Scientist: The target is an acyl-CoA thioesterase from Eubacteriales: MLFETKIKVRYQETDQMGIAHHSVYPIWYEEARTNFIKFCLNISYSEIEKIGILFPLSKLNCKYIKPALYEDILTIHTFLKNISPVKLEFEYKIYKNNELINTGYTEHPFVNKDFKLINLKKQNLELYNIINSAYKN

The starting nanobody, numbered sequentially along its chain, is: QVKLQESGGGLVQPGESLTLSCAVSVRDFSRYIMGWYRQAPGKQREMVASIGSDGATMYLDSVKGRFTVSRDNTKNTVKLQMNSLKPEDTAIYYCNAWFRENLKKIDYWGQGTQVTVSS

This is the structural model for those sequences.
């Protein structure tokens, strides 16, 4: 299954030549990841946080293949690359006109409100199974 | 309470197009994730396309680039544009609406509309 998010490159995301700054791509990954979680789980980050569980970013990789320009319409493919009892891994592919322009990866350990590592499978089996079902979908 | 009604199915030749539509009777359409599923005779029902209230989409790999799902949150409608239809796309197509409450998935289904692609 392919999960897609569309974004439009905003003026404030570009330099004077209309080229998107390299630092906005992780923000686009975050938007796509948030939509993936909301869409695939129908649960917001705030709802997950109410259960006492957080997914902070621990690792970010970003590969810039071609530039994005002001007013470009981008399609972000988001994949849940892996789940374990202790972390999530996401992969991102960004396309302009069906051409790959960027790839990304993020890693998110499960932590409690004190930022202490947890085993999600032990702490909330129901949530773990929901996420794992979206991975195997 | 929640009613989903599909339309737009029919018989077409390979390579032709169809547009399926689903009218959804709900109070808060934006809380639902909408989807199109299909079931061919003797096969399990499979998700074809799905769309969230903010426009996020998911597609079955075999229909990506040929099918497009869209929704109109003001008219409570969902559409599936099906281009370059193939005989293997022949199935009953179902509209689905779902949400999650207290970690529990709750979903509703339409009656289905037949799509037949002759060879």
């Amino acid at each position: 299954m392919l999960f897609e998010t569309k974004i439009k490159v905003r003026y404030q995301e570009t330099d004077q030549m209309g080229i998107a700054h390299h630092s906005v791509y992780p923000i686009w990954y975050e938007e796509a990841r948030t939509n993936f979680i909301k869409f695939c789980l129908n649960i917001s980050y705030s709802e997950i946080e109410k259960i006492g569980i957080l997914f902070p970013l621990s690792k970010l990789n970003c590969k810039y293949i071609k530039p994005a320009l002001y007013e470009d319409i981008l399609t972000i493919h988001t994949f849940l690359k892996n789940i374990s009892p202790v972390k999530l891994e996401f992969e991102y592919k960004i396309y302009k006109n069906n051409e790959l322009i960027n790839t990304g990866y993020t890693e998110h350990p499960f932590v409690n409100k004190d930022f202490k590592l947890i085993n999600l499978k032990k702490q909330n089996l129901e949530l773990y199974n929901i996420i794992n079902s979206a991975y195997k979908n | 309470q929640v009613k989903l009604q599909e339309s737009g199915g029919g018989l077409v030749q390979p390579g032709e197009s169809l547009t399926l539509s689903c009218a959804v009777s709900v109070r808060d359409f934006s809380r639902y994730i909408m989807g199109w599923y299909r079931q061919a005779p003797g096969k399990q029902r499979e998700m074809v396309a799905s769309i969230g209230s903010d426009g996020a989409t998911m597609y079955l790999d075999s229909v990506k680039g040929r099918f497009t799902v869209s929704r109109d949150n003001t008219k409570n409608t969902v559409k599936l544009q099906m281009n370059s239809l193939k005989p293997e796309d022949t199935a009953i197509y179902y509209c689905n609406a779902w949400f999650r409450e207290n970690l529990k998935k709750i979903d509703y289904w339409g009656q289905g509309t037949q799509v037949t692609v002759s060879s």

Colleague: All structures and binding outcomes here are predictions, with no experimental measurements behind them.

Scientist: What does the first trial, F99G in the binder's CDR3, do?

Colleague: It gives a poorer predicted binder, with no reliably modelled pose, so the starting design stays. Phe99 only grazes the target's Asn42, so lost contact explains little. Glycine may leave the loop too flexible.

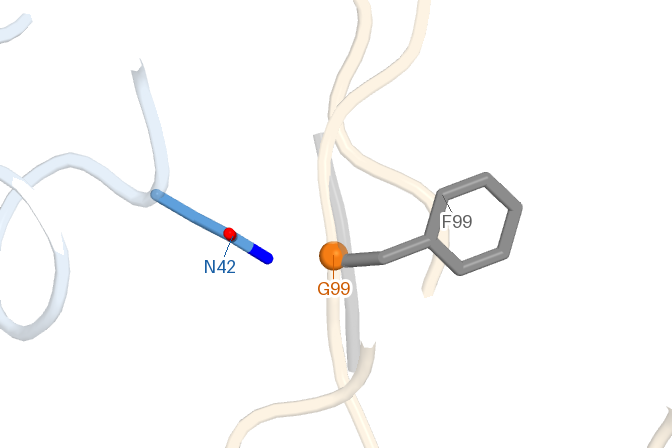
F99G beside the target's Asn42, with the old side chain in gray, the new one in orange and target residues in blue. Dashes in these pictures mark polar contacts in a single prediction; the description keeps to bonds found in a majority of the models.

Scientist: What about S50G and G52N in CDR2, with R100I in CDR3?

Colleague: That variant underperforms badly in silico and has no dependable pose. Beforehand, Ser50 rests on the target's Phe39, which Gly52 just brushes. Arg100 hydrogen-bonds to the target's Leu41 backbone and lies against Asn42, Ile43 and Ile130. Isoleucine's side chain cannot make that bond, a plausible cost, though any of the swaps could contribute.

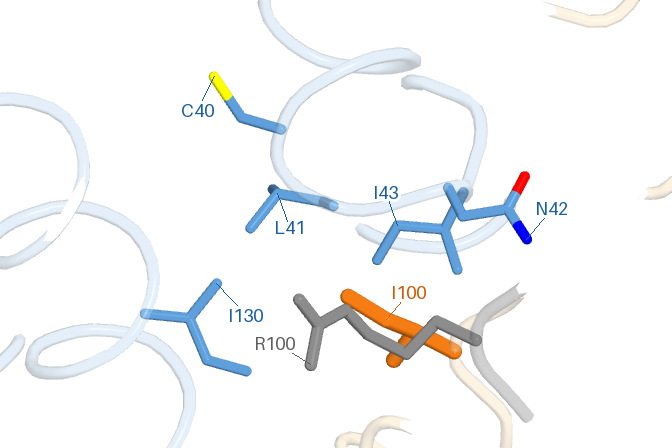
R100I with the target's Cys40, Leu41, Asn42, Ile43 and Ile130.

Scientist: And S50G paired with L103M in CDR3?

Colleague: Predicted binding is about level, and neither swap is kept. Gly50 gives up most of serine's contact with the target's Phe39, while Met103 covers the target's Glu126 and Ile130 as leucine does. One flexible, greasy side chain seems able to replace the other.

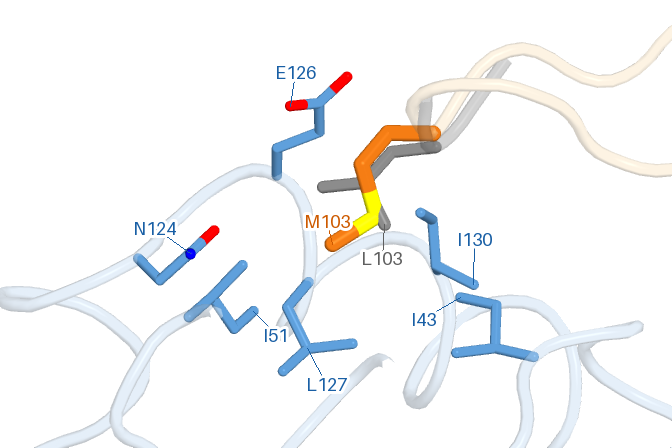
L103M among the target's Ile43, Glu126, Leu127 and Ile130.

Scientist: How does A56K in CDR2 fare with L103V?

Colleague: It is a much poorer predicted binder, and its placement is uncertain. Ala56 normally sits against the target's Phe3, where a long, charged lysine may fit badly. Valine may also be too short to reach the target's Glu126 and Ile130. This trial cannot separate those explanations.

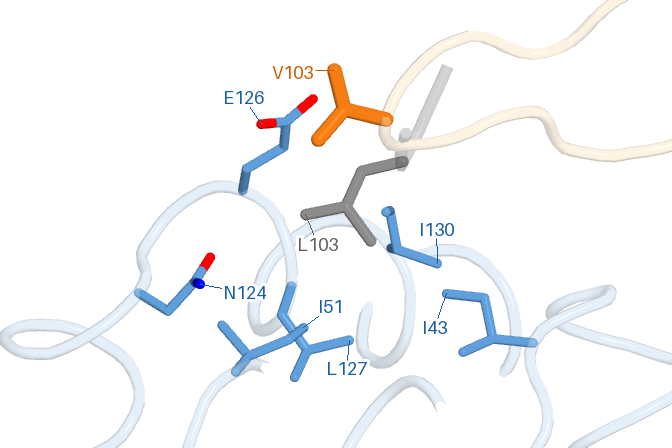
L103V laid onto the earlier design's pose, near the target's Glu126 and Ile130.

Scientist: Suppose T57S in CDR2 comes with F99L and R100M?

Colleague: The combination underperforms in silico. Position 57 loses its backbone hydrogen bond to the target's Glu4, while Leu99, like phenylalanine, hardly meets Asn42. Met100 retains contact with the target's Ile130 but loses the bond to Leu41, and the binder's Leu103 lifts away. New contacts from the binder's Arg31 and Trp98 apparently do not compensate.

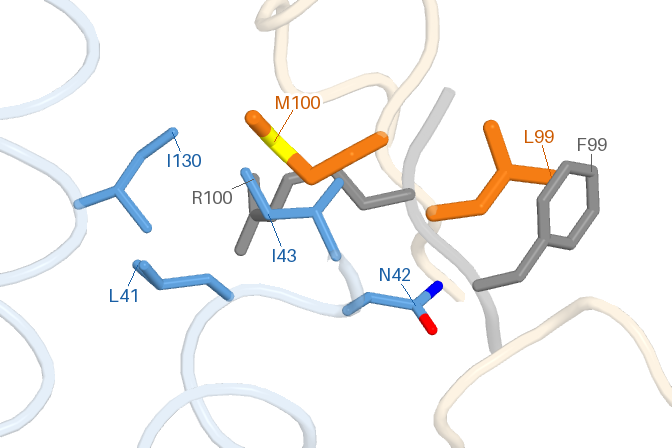
R100M and F99L with the target's Leu41, Asn42, Ile43 and Ile130.

Scientist: What happens with M34L in CDR1 and G52I in CDR2?

Colleague: This is a much better predicted binder and becomes the best design so far. Where Gly52 scarcely reaches the target's Phe39, Ile52 nestles against Asn35, Lys38 and Phe39 on a helix. The binder's Ser53 gains a hydrogen bond to Lys38, its Arg31 one to Asn42, and its Met47 reaches Phe39.

Filling that space with a hydrophobic side chain is the likeliest reason. Position 34 makes no lasting target contact either way, but an indirect contribution remains possible.

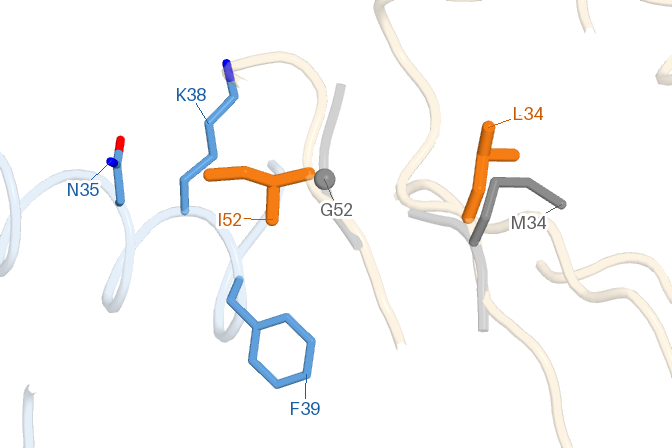
G52I and M34L, shown with the target's Asn35, Lys38 and Phe39.

Scientist: On that design, what do S50Y, F99L and L103W do?

Colleague: They underperform heavily in silico, leaving no trustworthy pose. Ser50 lies against the target's Phe39, and Leu103 against Glu126 and Ile130, with a backbone hydrogen bond to Glu47. Large rings could crowd either site. Phe99 has little target contact to lose, though its swap may still matter.

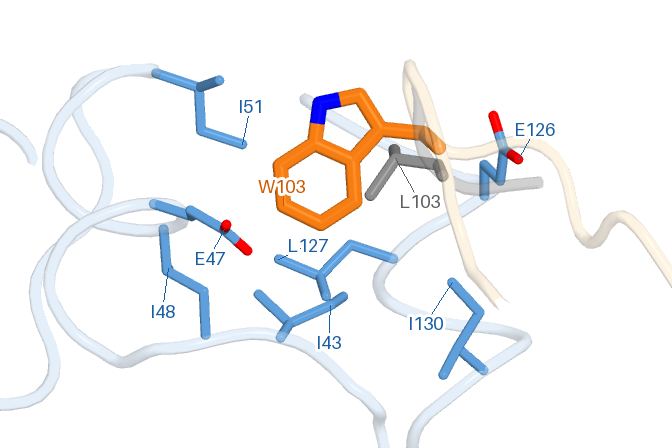
L103W among the target's Ile43, Glu47, Glu126 and Ile130.

Scientist: And R31P in CDR1, M58F in CDR2 and R100T?

Colleague: The result is a far poorer predicted binder that cannot be placed with confidence. Proline could disturb Arg31's backbone bond to the target's Asn42. A rigid ring may not fit where Met58 lies among the target's Met1, Phe3 and Phe39. Threonine lacks Arg100's reach to the backbone of the target's Cys40 and Leu41. Each is a suspect.

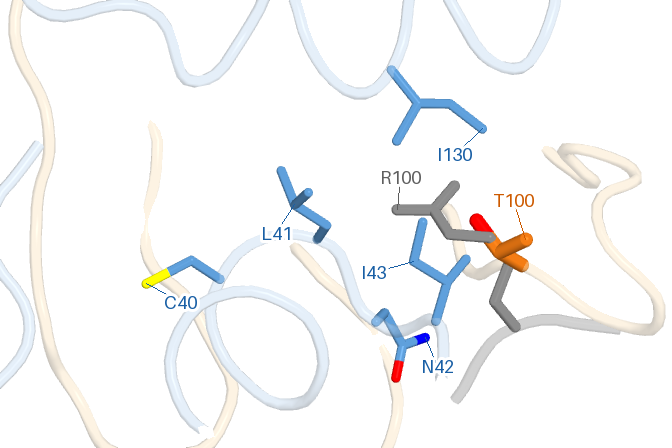
R100T with the target's Cys40, Leu41, Asn42, Ile43 and Ile130.

Scientist: What does D54N in CDR2 do alone?

Colleague: It performs about the same in silico and is not adopted. Asp54's salt bridge with the target's Lys38 gives way to a hydrogen bond from Asn54 to the target's Asn35. Ser53's bond to Lys38 also goes, along with some packing by the binder's Met47 and Ala56. The new bond may offset those losses.

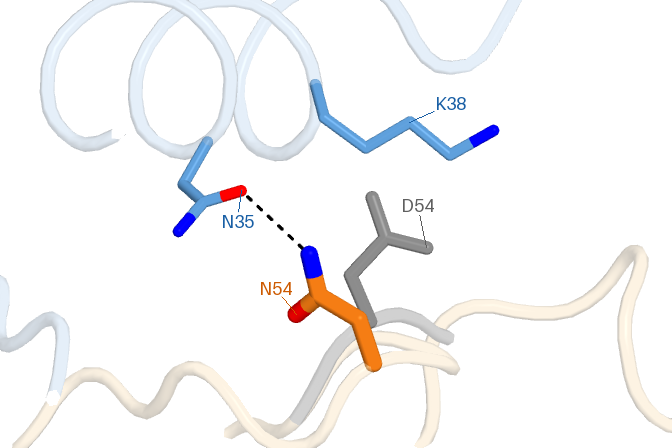
D54N beside the target's Asn35 and Lys38.

Scientist: How about I33W in CDR1 with Y59G in CDR2?

Colleague: That makes a much poorer predicted binder, without a credible pose. Ile33 fits against the target's Phe39 and Asn42, where tryptophan may be too bulky. Tyr59 pairs its backbone with the target's Leu2. Glycine could still make that bond, but its flexibility might loosen the strand.

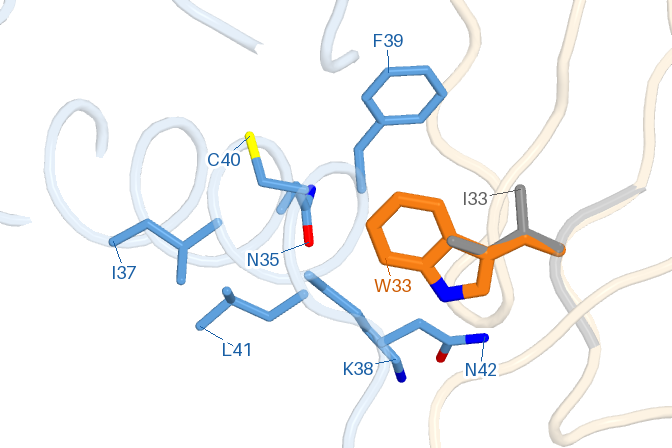
I33W laid onto the earlier design's pose, near the target's Lys38, Phe39 and Asn42.

Scientist: What if D54N comes with S53D beside it and S30T in CDR1?

Colleague: Together they outperform the best design so far in silico, and all three are carried forward. Asp53 turns serine's hydrogen bond with the target's Lys38 into a salt bridge, while Asn54 trades its own bridge for a bond to the target's Asn35. Position 30 has no stable target contact before or after.

Since D54N alone changes little, the gain may come from giving both target residues a partner, although Thr30 cannot be excluded.

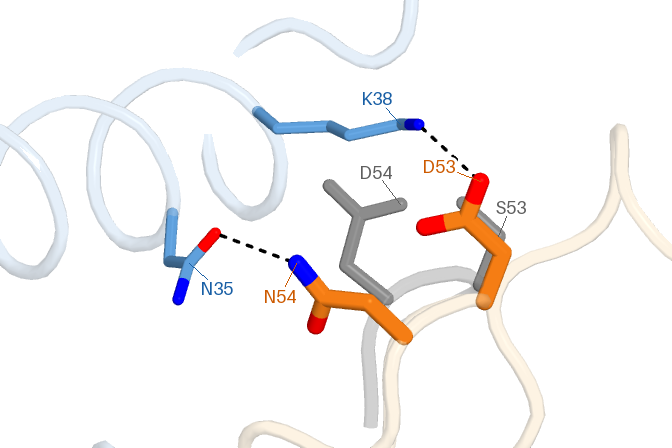
S53D and D54N with the target's Asn35 and Lys38.

Scientist: What comes of F99W?

Colleague: It is neither a better nor a poorer predicted binder, so Phe99 stays. Tryptophan also merely skims the target's Asn42. Elsewhere, the binder's Leu103 gains a backbone bond to the target's Glu47, while Ser50 loses touch with Phe39. Given the glycine result, a bulky residue here may mainly support the loop.

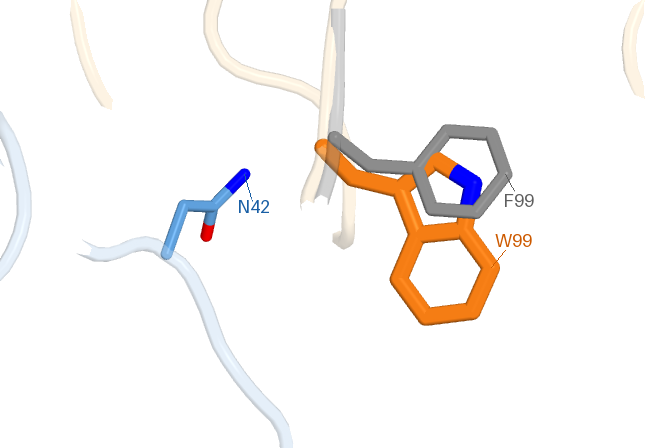
F99W near the target's Asn42.

Scientist: And T57S by itself?

Colleague: It yields a better predicted binder and is kept. Serine preserves threonine's backbone hydrogen bond with the target's Glu4. The binder's Met58 gains contact with the target's Leu2, while its Lys64 stops packing against Glu4. Removing a methyl group may let the strands settle together, but the contacts do not clearly explain the gain. The earlier setback involving T57S may therefore reflect its companion swaps or the different background.

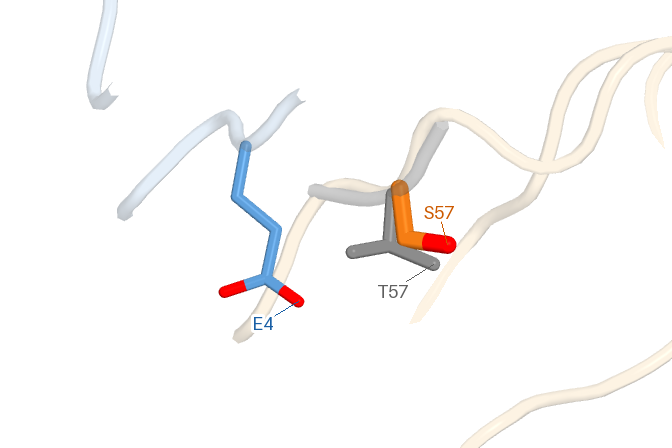
T57S beside the target's Glu4.

Scientist: What does Y59R do?

Colleague: It roughly ties with the best design so far in silico, so Tyr59 remains. The backbone bond to the target's Leu2 persists, and a salt bridge with Glu4 replaces tyrosine's packing there. An exposed charge pair may gain little because water already satisfies both partners.

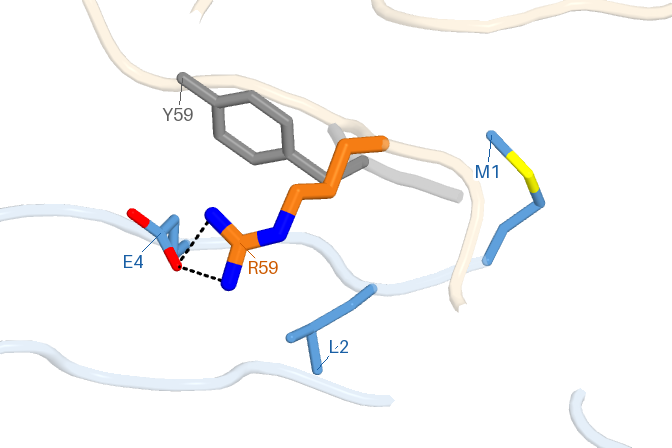
Y59R with the target's Met1, Leu2 and Glu4.

Scientist: And reversing two swaps, with N54D and S57T?

Colleague: That underperforms sharply in silico, and both reversals are dropped. Asp54 loses the hydrogen bond to the target's Asn35 and puts a negative charge beside the binder's Asp53, which may be unfavorable. Thr57 keeps the backbone bond to the target's Glu4, but the binder's Met47, Met58 and Tyr59 each lose some packing, while Trp98 gains contact with Phe39. The single swap at 57 suggests threonine accounts for part of the decline.

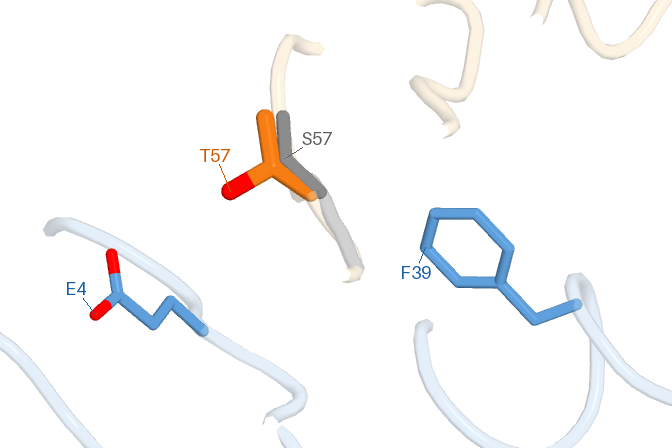
S57T with the target's Glu4 and Phe39.

Scientist: Which design comes out best overall?

Colleague: The one carrying S30T, M34L, G52I, S53D, D54N and T57S. It is a much better predicted binder than the start, with a confidently modelled interface.

Its sequence is: QVKLQESGGGLVQPGESLTLSCAVSVRDFTRYILGWYRQAPGKQREMVASIIDNGASMYLDSVKGRFTVSRDNTKNTVKLQMNSLKPEDTAIYYCNAWFRENLKKIDYWGQGTQVTVSS

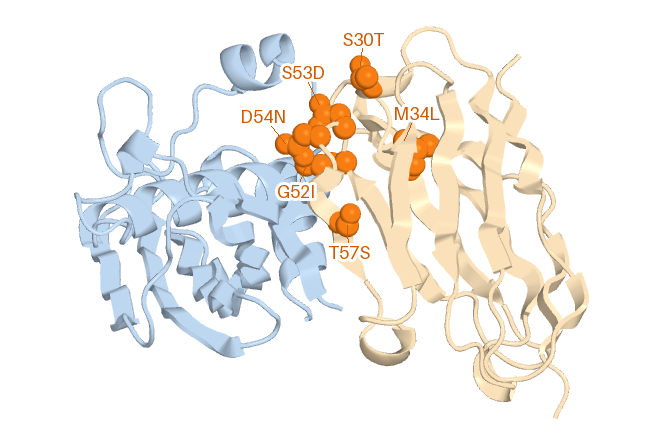
The whole final complex, with the target in pale blue, the binder in pale orange and side chains that differ from the start as orange spheres.

Scientist: What does this target want from a binder?

Colleague: The predictions favor hydrophobic cover around the target's Phe39, supplied by the binder's Ile33, Met47, Ile52 and Met58. Nearby, they favor an acid at binder position 53 for the target's Lys38 and a neutral amide at 54 for Asn35.

Along the target's first strand, they favor backbone pairing from the binder's Ser57 to Glu4 and Tyr59 to Leu2, with arginine also tolerated at 59. In CDR3, they favor Arg100 bonding to the target's backbone around Leu41, an aromatic residue at 99, and leucine or methionine at 103 against the target's Glu126 and Ile130.

They argue against glycine at binder position 99 and threonine at 57. More tentatively, because these swaps come in groups, avoid replacing Arg100, placing large rings at 33, 50, 58 or 103, putting lysine at 56, or having acids at both 53 and 54.